# Reading an antibody interface on a bacterial nucleotidyltransferase

The target is a bacterial nucleotidyltransferase, possibly a single domain of it: MATSLDRDKEAVLRALRPYLEGTGTRLFLFGSFARGEGRQASDLDLALLSPVPLKDLMPLLREALEEAPVVRRVDLVDLAEAEPAFRERVLREGVLWAEF

The starting binder is an antibody Fv: VH: EVKLQESGAELVKPGASVKLSCKASGYTFTFYYMDWVKQRPGQGLEWIGNIFPFFDETNYNEKFKNKATLTVDTSSSTAYMQLSSLTSDDSAVYYCARMGNQQEEPPENLGKFWGQGTSVTVSS VL: DIVMTQSQKFMSTSVGDRVSITCKASQNDDKQLSWYQQKPGKSPKPLIYWTNKRATGVPDRFTGSRSGTDFTLTISNVQSEDLADYFCEQMEFGYLTFGAGTKLELK

Structure prediction before any mutation:
Amino acid sequence: MATSLDRDKEAVLRALRPYLEGTGTRLFLFGSFARGEGRQASDLDLALLSPVPLKDLMPLLREALEEAPVVRRVDLVDLAEAEPAFRERVLREGVLWAEF
Amino acid sequence: EVKLQESGAELVKPGASVKLSCKASGYTFTFYYMDWVKQRPGQGLEWIGNIFPFFDETNYNEKFKNKATLTVDTSSSTAYMQLSSLTSDDSAVYYCARMGNQQEEPPENLGKFWGQGTSVTVSS
Amino acid sequence: DIVMTQSQKFMSTSVGDRVSITCKASQNDDKQLSWYQQKPGKSPKPLIYWTNKRATGVPDRFTGSRSGTDFTLTISNVQSEDLADYFCEQMEFGYLTFGAGTKLELK
Repeated sequence: MATSLDRDKEAVLRALRPYLEGTGTRLFLFGSFARGEGRQASDLDLALLSPVPLKDLMPLLREALEEAPVVRRVDLVDLAEAEPAFRERVLREGVLWAEF
Repeated sequence: EVKLQESGAELVKPGASVKLSCKASGYTFTFYYMDWVKQRPGQGLEWIGNIFPFFDETNYNEKFKNKATLTVDTSSSTAYMQLSSLTSDDSAVYYCARMGNQQEEPPENLGKFWGQGTSVTVSS
Repeated sequence: DIVMTQSQKFMSTSVGDRVSITCKASQNDDKQLSWYQQKPGKSPKPLIYWTNKRATGVPDRFTGSRSGTDFTLTISNVQSEDLADYFCEQMEFGYLTFGAGTKLELK
């Protein structure tokens, strides 16, 4: 049975794929939804791990997500630029949503 | 299927160094932490540290940071642990393990996979 | 810094019994706990993750539970193949902490 989270996932993937397809980038869900604690009002916490630099692309990705049909507030983090401790937490606890 | 194949048993003298290997297959090596764990005979498990091959980034248990050095060779999907200045206290079985909870695949073994262990015996 | 205490080093049982192995965390927090089984000469085998979820292929006679800082692994209808060492484990910020283990033996 599809949930609003499943629909948000589909919308996110559709928004990001034009920029990320073929790059080998992985997208992870983390935070409350990844822990099974998410609520309707919870933010959607997303992280990218990419073999290519995303610094110049991140503003475009965030803009694409703002225009996507996702009702939740979306936070997008580039793990290459994150603090090592935060990166490890996301990679150990996160749910892989896609590989582009 | 995920497999971690560790190197064979080592018999070494006090003061020497040894380099243990852990060859990974069945998954994308660079995207997962590799942990190393020590178990002395009849005793519990001690975490030594881990390495994240994507960034070649290591974390060590303070007890082991002057004993163990963790490295990777991404071209061969192999993790290494070098143990230095060996003493009899270093005689143990050493495991490599992928302990991440990423749900890229069905959760056989909870996404937690262990090598078979490498026995290191330090004797004069 | 979390300490995981398994106060019972040995437990004696008989085939068909129900046993409970406990692991106590030094702090009451929202962290999850894993349980492992280890037989002599073998690597640890995961049984339970996230406190109460069984790994694939683990019989339903193994259950995990929590009350406050007390975590429990319960084995119903003990079988001879369940005689092993049992360890709890918590992961915090990339560091792993193991309990000292509880050895389950036959009477």

Numbering runs sequentially along each chain and follows no antibody scheme. Every structure here is a computed estimate, as is every gain, loss or tie.

The site combines a helical stretch of the target, bearing Arg87, Glu88, Leu91 and Arg92, with strands bearing Arg26, Phe28, Leu49 and Leu96. It offers both hydrophobic surface and charged groups, which the starting Fv meets mostly through its heavy chain. That Fv is the best design so far until a variant displaces it.

## 1. Heavy-chain 28 and 35, light-chain 94

What does heavy-chain p.Thr28Ala + heavy-chain p.Asp35Asn + light-chain p.Gly94Arg do? Predicted affinity falls. Heavy-chain Asp35 forms a salt bridge with target Arg92, which neutral asparagine cannot reproduce. The other two positions only graze the target, so the lost charge is a plausible cause, but the variant cannot be placed reliably and no replacement is tested alone.

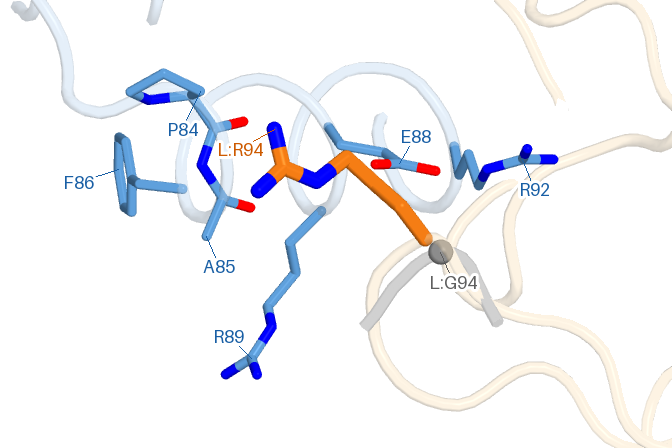
Light-chain p.Gly94Arg on the earlier pose near target Glu88 and Arg92, with the old side chain gray, the new one orange and target residues blue. Dashes in these pictures mark polar contacts in a single prediction; only those that persist from model to model count as bonds in the text.

## 2. Heavy-chain 33, 35 and 54

How does heavy-chain p.Tyr33Met + p.Asp35Glu + p.Phe54Pro fare? Predicted affinity is lower, and the binding geometry is uncertain. Tyr33 in CDR-H1 lies against target Glu88, Leu91 and Arg92, while Phe54 in CDR-H2 covers Leu49, Ser50 and Pro51. Glutamate keeps the charge at 35, but its extra length or either missing ring could be costly.

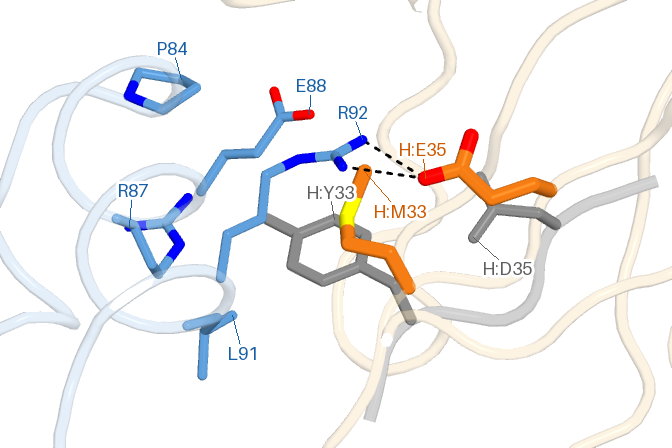
Heavy-chain p.Tyr33Met + p.Asp35Glu beside target Glu88, Leu91 and Arg92.

## 3. Heavy-chain 28, 57 and 104

What follows from heavy-chain p.Thr28Asp + p.Glu57Leu + p.Glu104Tyr? The combination is predicted to be harmful. Glu57 rests on target Pro84 and pairs with Arg87, and Glu104 touches target Leu96. Leucine cannot keep that salt bridge, though without a trustworthy model of the variant this is only one candidate explanation.

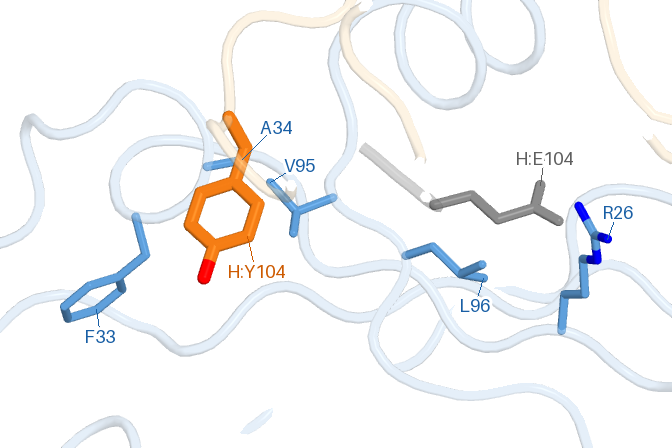
Heavy-chain p.Glu104Tyr laid onto the earlier pose near target Val95 and Leu96.

## 4. Heavy-chain 52, 103 and 104

What comes of heavy-chain p.Phe52Val + p.Gln103Ser + p.Glu104Tyr? Predicted affinity falls, and no dependable arrangement emerges. Phe52 leans on target Leu91, which the shorter valine may fail to reach, whereas Gln103 only skims target Gly94 and Val95. Tyrosine at 104 again comes with other replacements, leaving its own effect unknown.

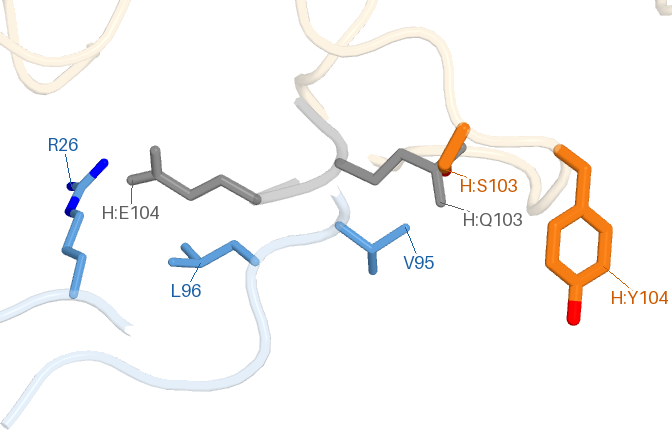
Heavy-chain p.Glu104Tyr + p.Gln103Ser laid onto the earlier pose near target Arg26, Val95 and Leu96.

## 5. Heavy-chain 31, 33 and 57

Where does heavy-chain p.Phe31Glu + p.Tyr33Pro + p.Glu57His lead? It leads to lower predicted affinity. Phe31 sits against target Arg26 and Leu49, and glutamate might suit the first but hardly the second. The Tyr33 ring and the Glu57 charge also disappear, and the model is too uncertain to separate these losses.

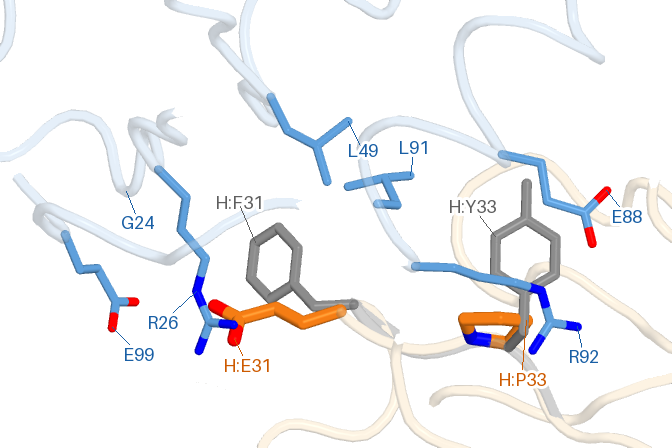
Heavy-chain p.Tyr33Pro + p.Phe31Glu laid onto the earlier pose near target Arg26, Leu49, Leu91 and Arg92.

## 6. Heavy-chain 55

What does heavy-chain p.Phe55Pro do on its own? It is predicted to be harmful, and the binder's placement becomes doubtful. Phe55 nestles among target Leu49, Ala80 and Arg87. Proline offers much less surface and restricts the backbone, so either lost packing or a distorted CDR-H2 could be responsible.

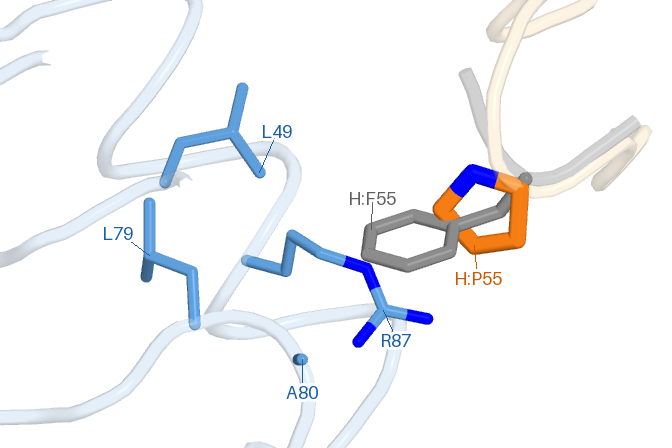
Heavy-chain p.Phe55Pro laid onto the earlier pose near target Leu49, Leu79, Ala80 and Arg87.

## 7. Heavy-chain 31 and 102, light-chain 94

How does heavy-chain p.Phe31Tyr + heavy-chain p.Gln102Gly + light-chain p.Gly94Gln compare? Predicted affinity is lower. Tyrosine preserves the ring at 31, but glycine removes a CDR-H3 side chain that contacts target Phe28 and Leu91 and hydrogen-bonds to the Leu91 backbone. That loss may matter, although the variant's own contacts remain unresolved.

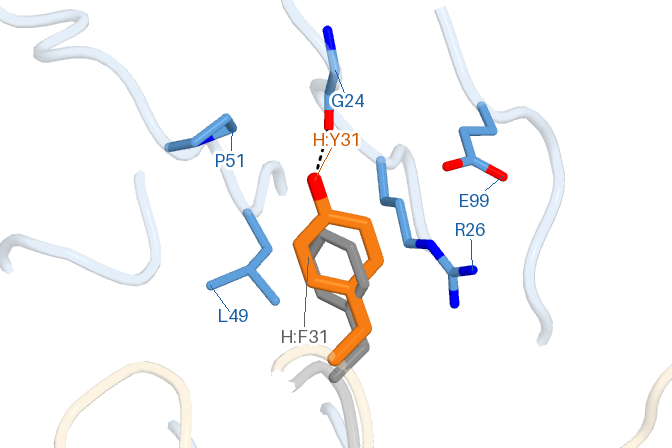
Heavy-chain p.Phe31Tyr beside target Arg26, Leu49 and Pro51.

## 8. Heavy-chain 33, light-chain 91 and 93

What happens with heavy-chain p.Tyr33Lys + light-chain p.Met91Trp + light-chain p.Phe93His? Predicted affinity falls, with no clear docking position. Heavy-chain Tyr33 and light-chain Met91 both touch target Arg92, while light-chain Phe93 is peripheral. Lysine might repel that arginine, and tryptophan might crowd it.

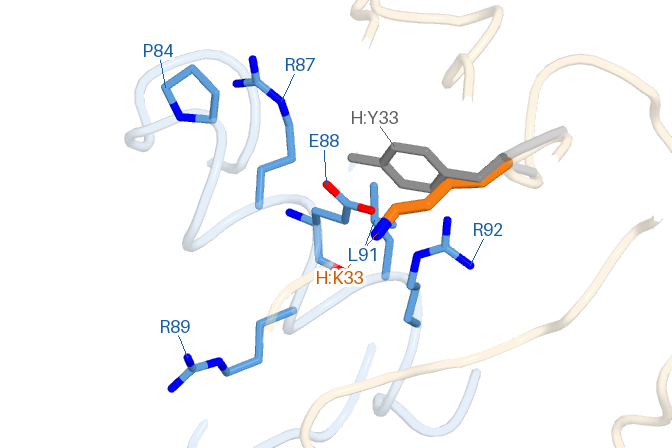
Heavy-chain p.Tyr33Lys laid onto the earlier pose near target Glu88, Leu91 and Arg92.

## 9. Heavy-chain 28 and 33, light-chain 94

What is the effect of heavy-chain p.Thr28Val + heavy-chain p.Tyr33Arg + light-chain p.Gly94Phe? This set is predicted to be harmful, and its structure is unsettled. Arginine at 33 could in principle pair with target Glu88, but it gives up the ring against target Leu91 and Arg92. Filling the space at light-chain Gly94 may add a separate cost.

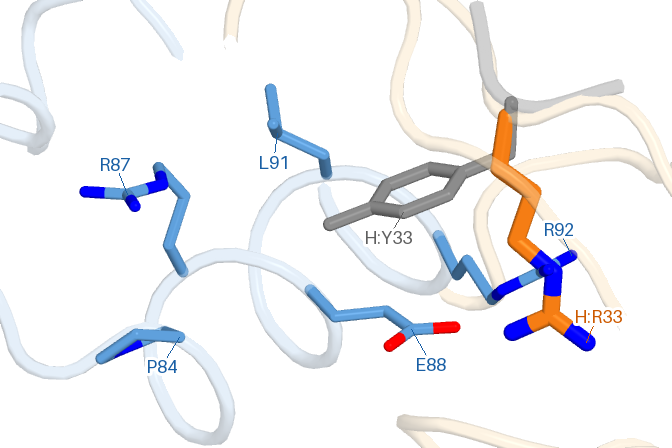
Heavy-chain p.Tyr33Arg laid onto the earlier pose near target Glu88, Leu91 and Arg92.

## 10. Heavy-chain 57, light-chain 93 and 94

What does heavy-chain p.Glu57Arg + light-chain p.Phe93Leu + light-chain p.Gly94Ala bring? Predicted affinity is lower. The charge facing target Arg87 is reversed, which could turn attraction into repulsion. The variant cannot be positioned with confidence, and the light-chain replacements may contribute despite their marginal starting contacts.

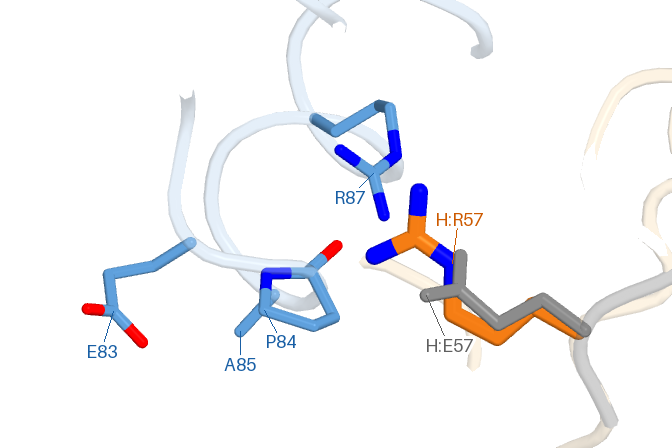
Heavy-chain p.Glu57Arg laid onto the earlier pose near target Pro84 and Arg87.

## 11. Heavy-chain 109, light-chain 32 and 93

What results from heavy-chain p.Asn109Gly + light-chain p.Gln32Arg + light-chain p.Phe93Arg? Predicted affinity rises sharply, and all three are carried forward in the best design so far.

Light-chain Phe93 only brushed target Ala85, Glu88 and Arg89, whereas the new arginine hydrogen-bonds through its backbone to target Glu93. Light-chain Arg32 comes just within reach of target Arg35, and heavy-chain 109 has no lasting contact before or after.

Elsewhere, heavy-chain Phe31 reaches target Pro51, and heavy-chain Tyr32 settles against target Arg26 with a hydrogen bond. Heavy-chain Asn50 and Asn59 lose their hydrogen bonds to target Glu88, and heavy-chain Asn101 loses its backbone bond to target Arg92. The gain may reflect a better overall seating, and no single replacement can claim it.

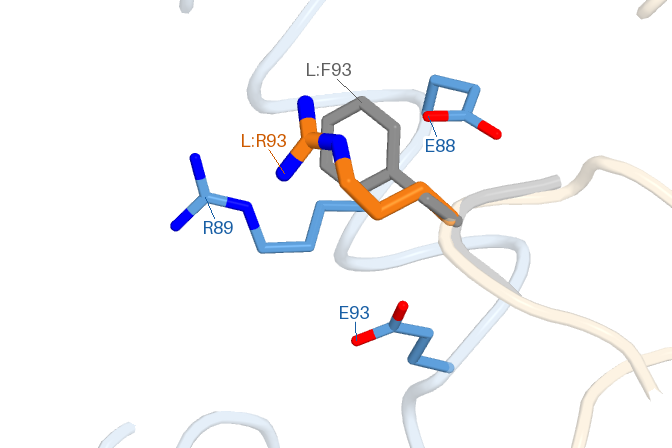
Light-chain p.Phe93Arg near target Glu88, Arg89 and Glu93, with the earlier binder laid onto the variant's pose.

## 12. Heavy-chain 52

How does heavy-chain p.Phe52Glu fare? Predicted affinity falls steeply, and the model no longer places the binder reliably. In the best design so far, Phe52 spans target Leu49 and Leu91. Glutamate probably loses this packing while bringing a charge to a hydrophobic patch.

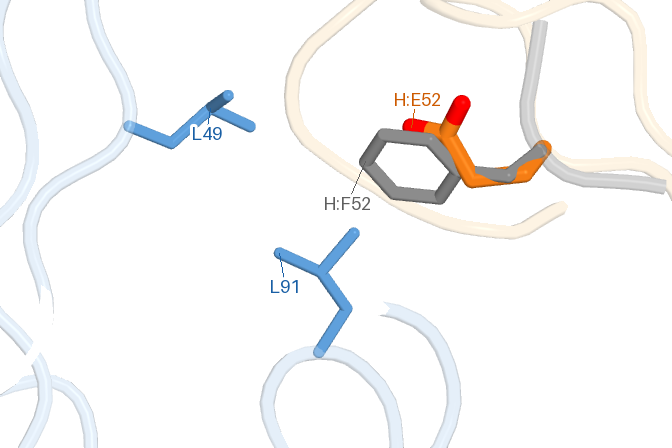
Heavy-chain p.Phe52Glu beside target Leu49 and Leu91.

## 13. Heavy-chain 100

What does heavy-chain p.Gly100Asp change? It is predicted to be helpful and is kept in the best design so far. Neither residue makes a persistent contact with the target, so contacts do not explain the gain. Aspartate may steady CDR-H3, but that is conjecture.

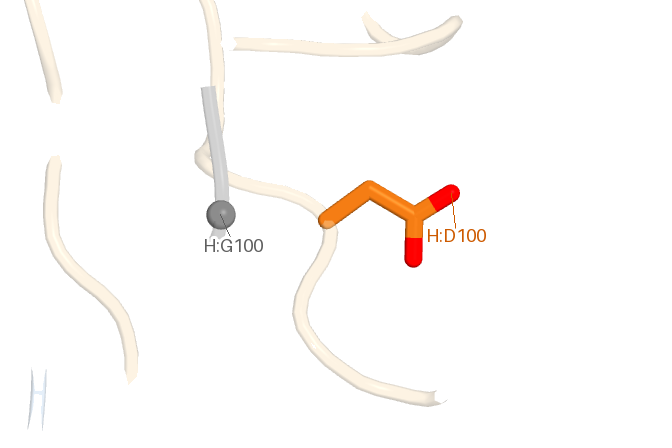
Heavy-chain p.Gly100Asp, with no target residue close enough to draw.

## 14. Heavy-chain 31, 52 and 101

Where does heavy-chain p.Phe31Leu + p.Phe52His + p.Asn101Gly lead? Predicted affinity is lower, and the binder docks differently. Position 31 leaves target Arg26, Leu49, Ser50 and Pro51 for Pro84 and Ala85, while position 52 leaves the leucines for Ala85. Gly101 gains a backbone hydrogen bond to target Glu88, which apparently does not repay the lost aromatic packing.

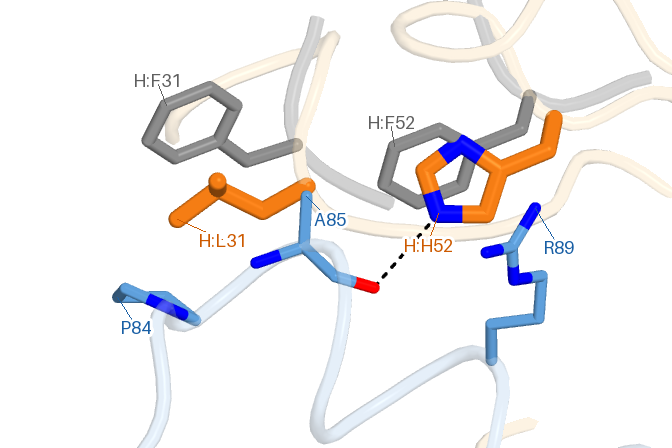
Heavy-chain p.Phe31Leu + p.Phe52His near target Pro84, Ala85 and Arg89, with the earlier binder laid onto the variant's pose.

## 15. Heavy-chain 52 and 101, light-chain 93

What comes of heavy-chain p.Phe52Ile + heavy-chain p.Asn101Ala + light-chain p.Arg93Asn? Predicted affinity falls, again with a different binding geometry. Heavy-chain Ile52 moves to target Ala85. Heavy-chain 101, formerly grazing target Phe28 and Gly94, now touches Leu91 and bonds through its backbone to Glu88. Light-chain 93 makes only faint contacts before and after. Hydrophobicity alone may be insufficient at 52, though the other replacements cloud that reading.

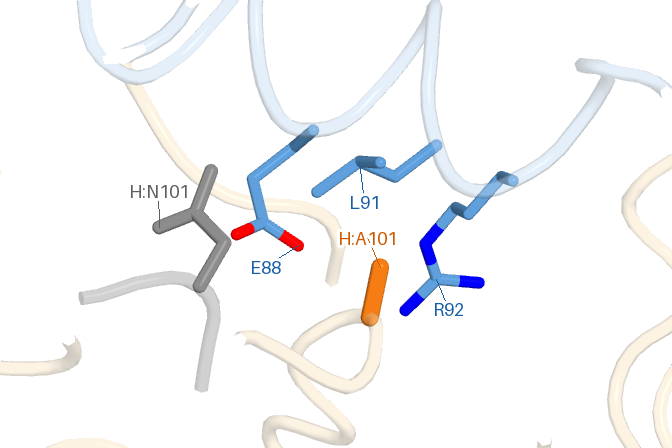
Heavy-chain p.Asn101Ala near target Glu88, Leu91 and Arg92, with the earlier binder laid onto the variant's pose.

## 16. Heavy-chain 33

How does heavy-chain p.Tyr33Leu compare? Predicted affinity is much lower. Leucine retains tyrosine's contacts with target Leu91 and Arg92 and adds Glu88, while heavy-chain Phe54 gains target Ser50 and heavy-chain Phe55 loses target Leu91. These modest changes hardly explain so large a drop. A flat aromatic face may suit Arg92 better, in keeping with the poor showing of every variant that replaces this ring.

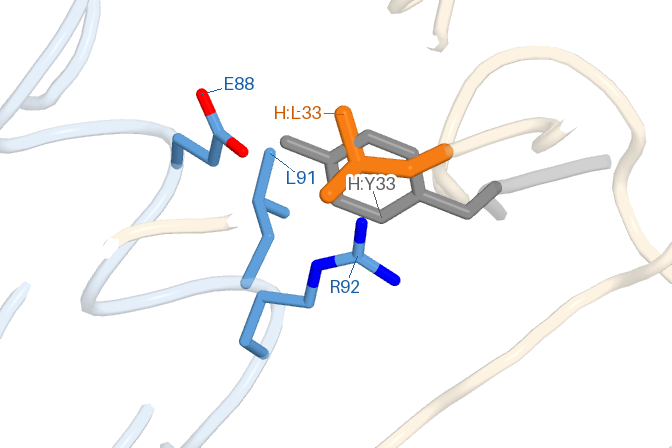
Heavy-chain p.Tyr33Leu beside target Glu88, Leu91 and Arg92.

## 17. Light-chain 91

What happens with light-chain p.Met91His? It is predicted to be very harmful, leaving no credible model of the complex. Met91 in CDR-L3 now only skims target Arg92 and Glu93, too little to explain the effect. Its flexible side chain may support neighbouring loops in a way that rigid histidine, and perhaps the earlier tryptophan, cannot.

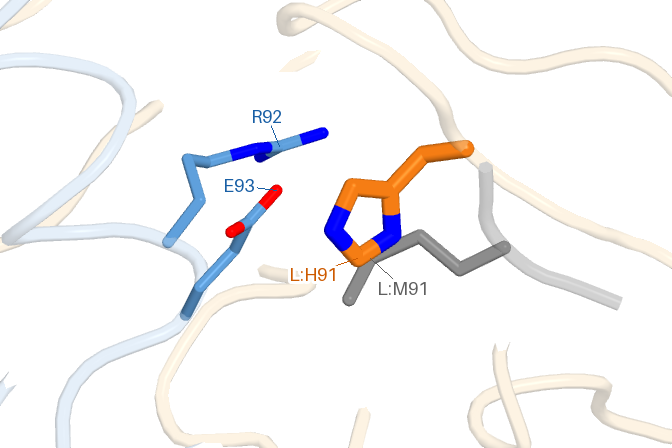
Light-chain p.Met91His beside target Arg92 and Glu93.

## 18. Heavy-chain 28

What does heavy-chain p.Thr28Asp do by itself? Predicted affinity falls. Thr28 lightly touches target Arg26, but aspartate forms no salt bridge there or any lasting contact. The binder shifts: heavy-chain Asn101 gains target Arg92, while heavy-chain Phe31 loses target Pro51 and heavy-chain Tyr32 loses its packing and hydrogen bond with Arg26. Disturbance of CDR-H1 is the likely cost.

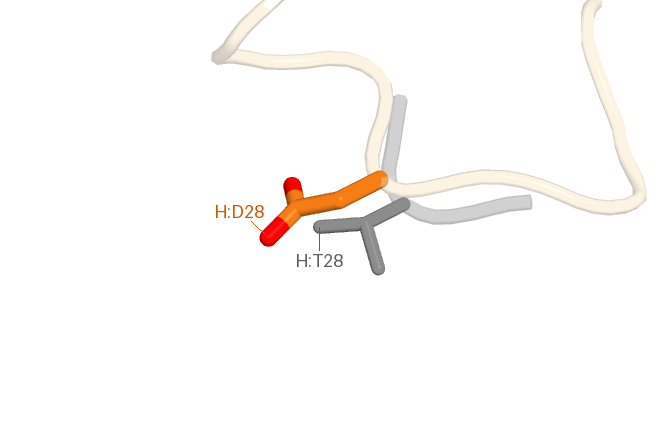
Heavy-chain p.Thr28Asp, with the earlier binder laid onto the variant's pose and no target residue close enough to draw.

## What this target wants

The overall best design carries heavy-chain p.Gly100Asp + heavy-chain p.Asn109Gly + light-chain p.Gln32Arg + light-chain p.Phe93Arg. Its predicted affinity is far higher than at the start, and its interface is modelled with confidence.

Its sequence is: VH: EVKLQESGAELVKPGASVKLSCKASGYTFTFYYMDWVKQRPGQGLEWIGNIFPFFDETNYNEKFKNKATLTVDTSSSTAYMQLSSLTSDDSAVYYCARMDNQQEEPPEGLGKFWGQGTSVTVSS VL: DIVMTQSQKFMSTSVGDRVSITCKASQNDDKRLSWYQQKPGKSPKPLIYWTNKRATGVPDRFTGSRSGTDFTLTISNVQSEDLADYFCEQMERGYLTFGAGTKLELK

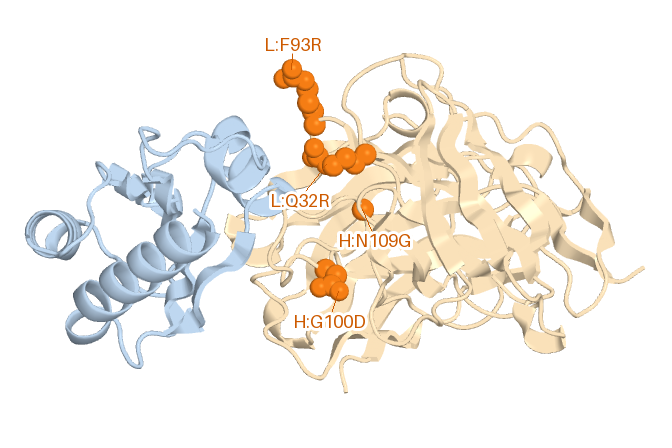
The final complex, with the target pale blue, the binder pale orange and side chains that differ from the start as orange spheres.

The predictions favor heavy-chain aromatics over the target's hydrophobic surface: Phe31, Phe52, Phe54 and Phe55 around Leu49, and Tyr33 against Leu91 and Arg92. Single replacements support 33, 52 and 55 most directly. Heavy-chain Tyr32 adds packing and a hydrogen bond at target Arg26.

They also favor acids at heavy-chain 35 and 57, paired with target Arg92 and Arg87, although neither is tested alone. Heavy-chain Met99 and the backbone of light-chain Gly94 help enclose Arg92, while heavy-chain Pro106 and Pro107 cover target Ala34, Val95 and Glu93.

Residues with little or no contact matter too. The predictions favor heavy-chain Asp100, light-chain Met91 and heavy-chain Thr28, along with heavy-chain Gly109 and light-chain Arg32 and Arg93 as a group. They argue against removing the central rings, putting charge on the leucine patch, placing proline at heavy-chain 55, or adding an acid simply because a target arginine is nearby.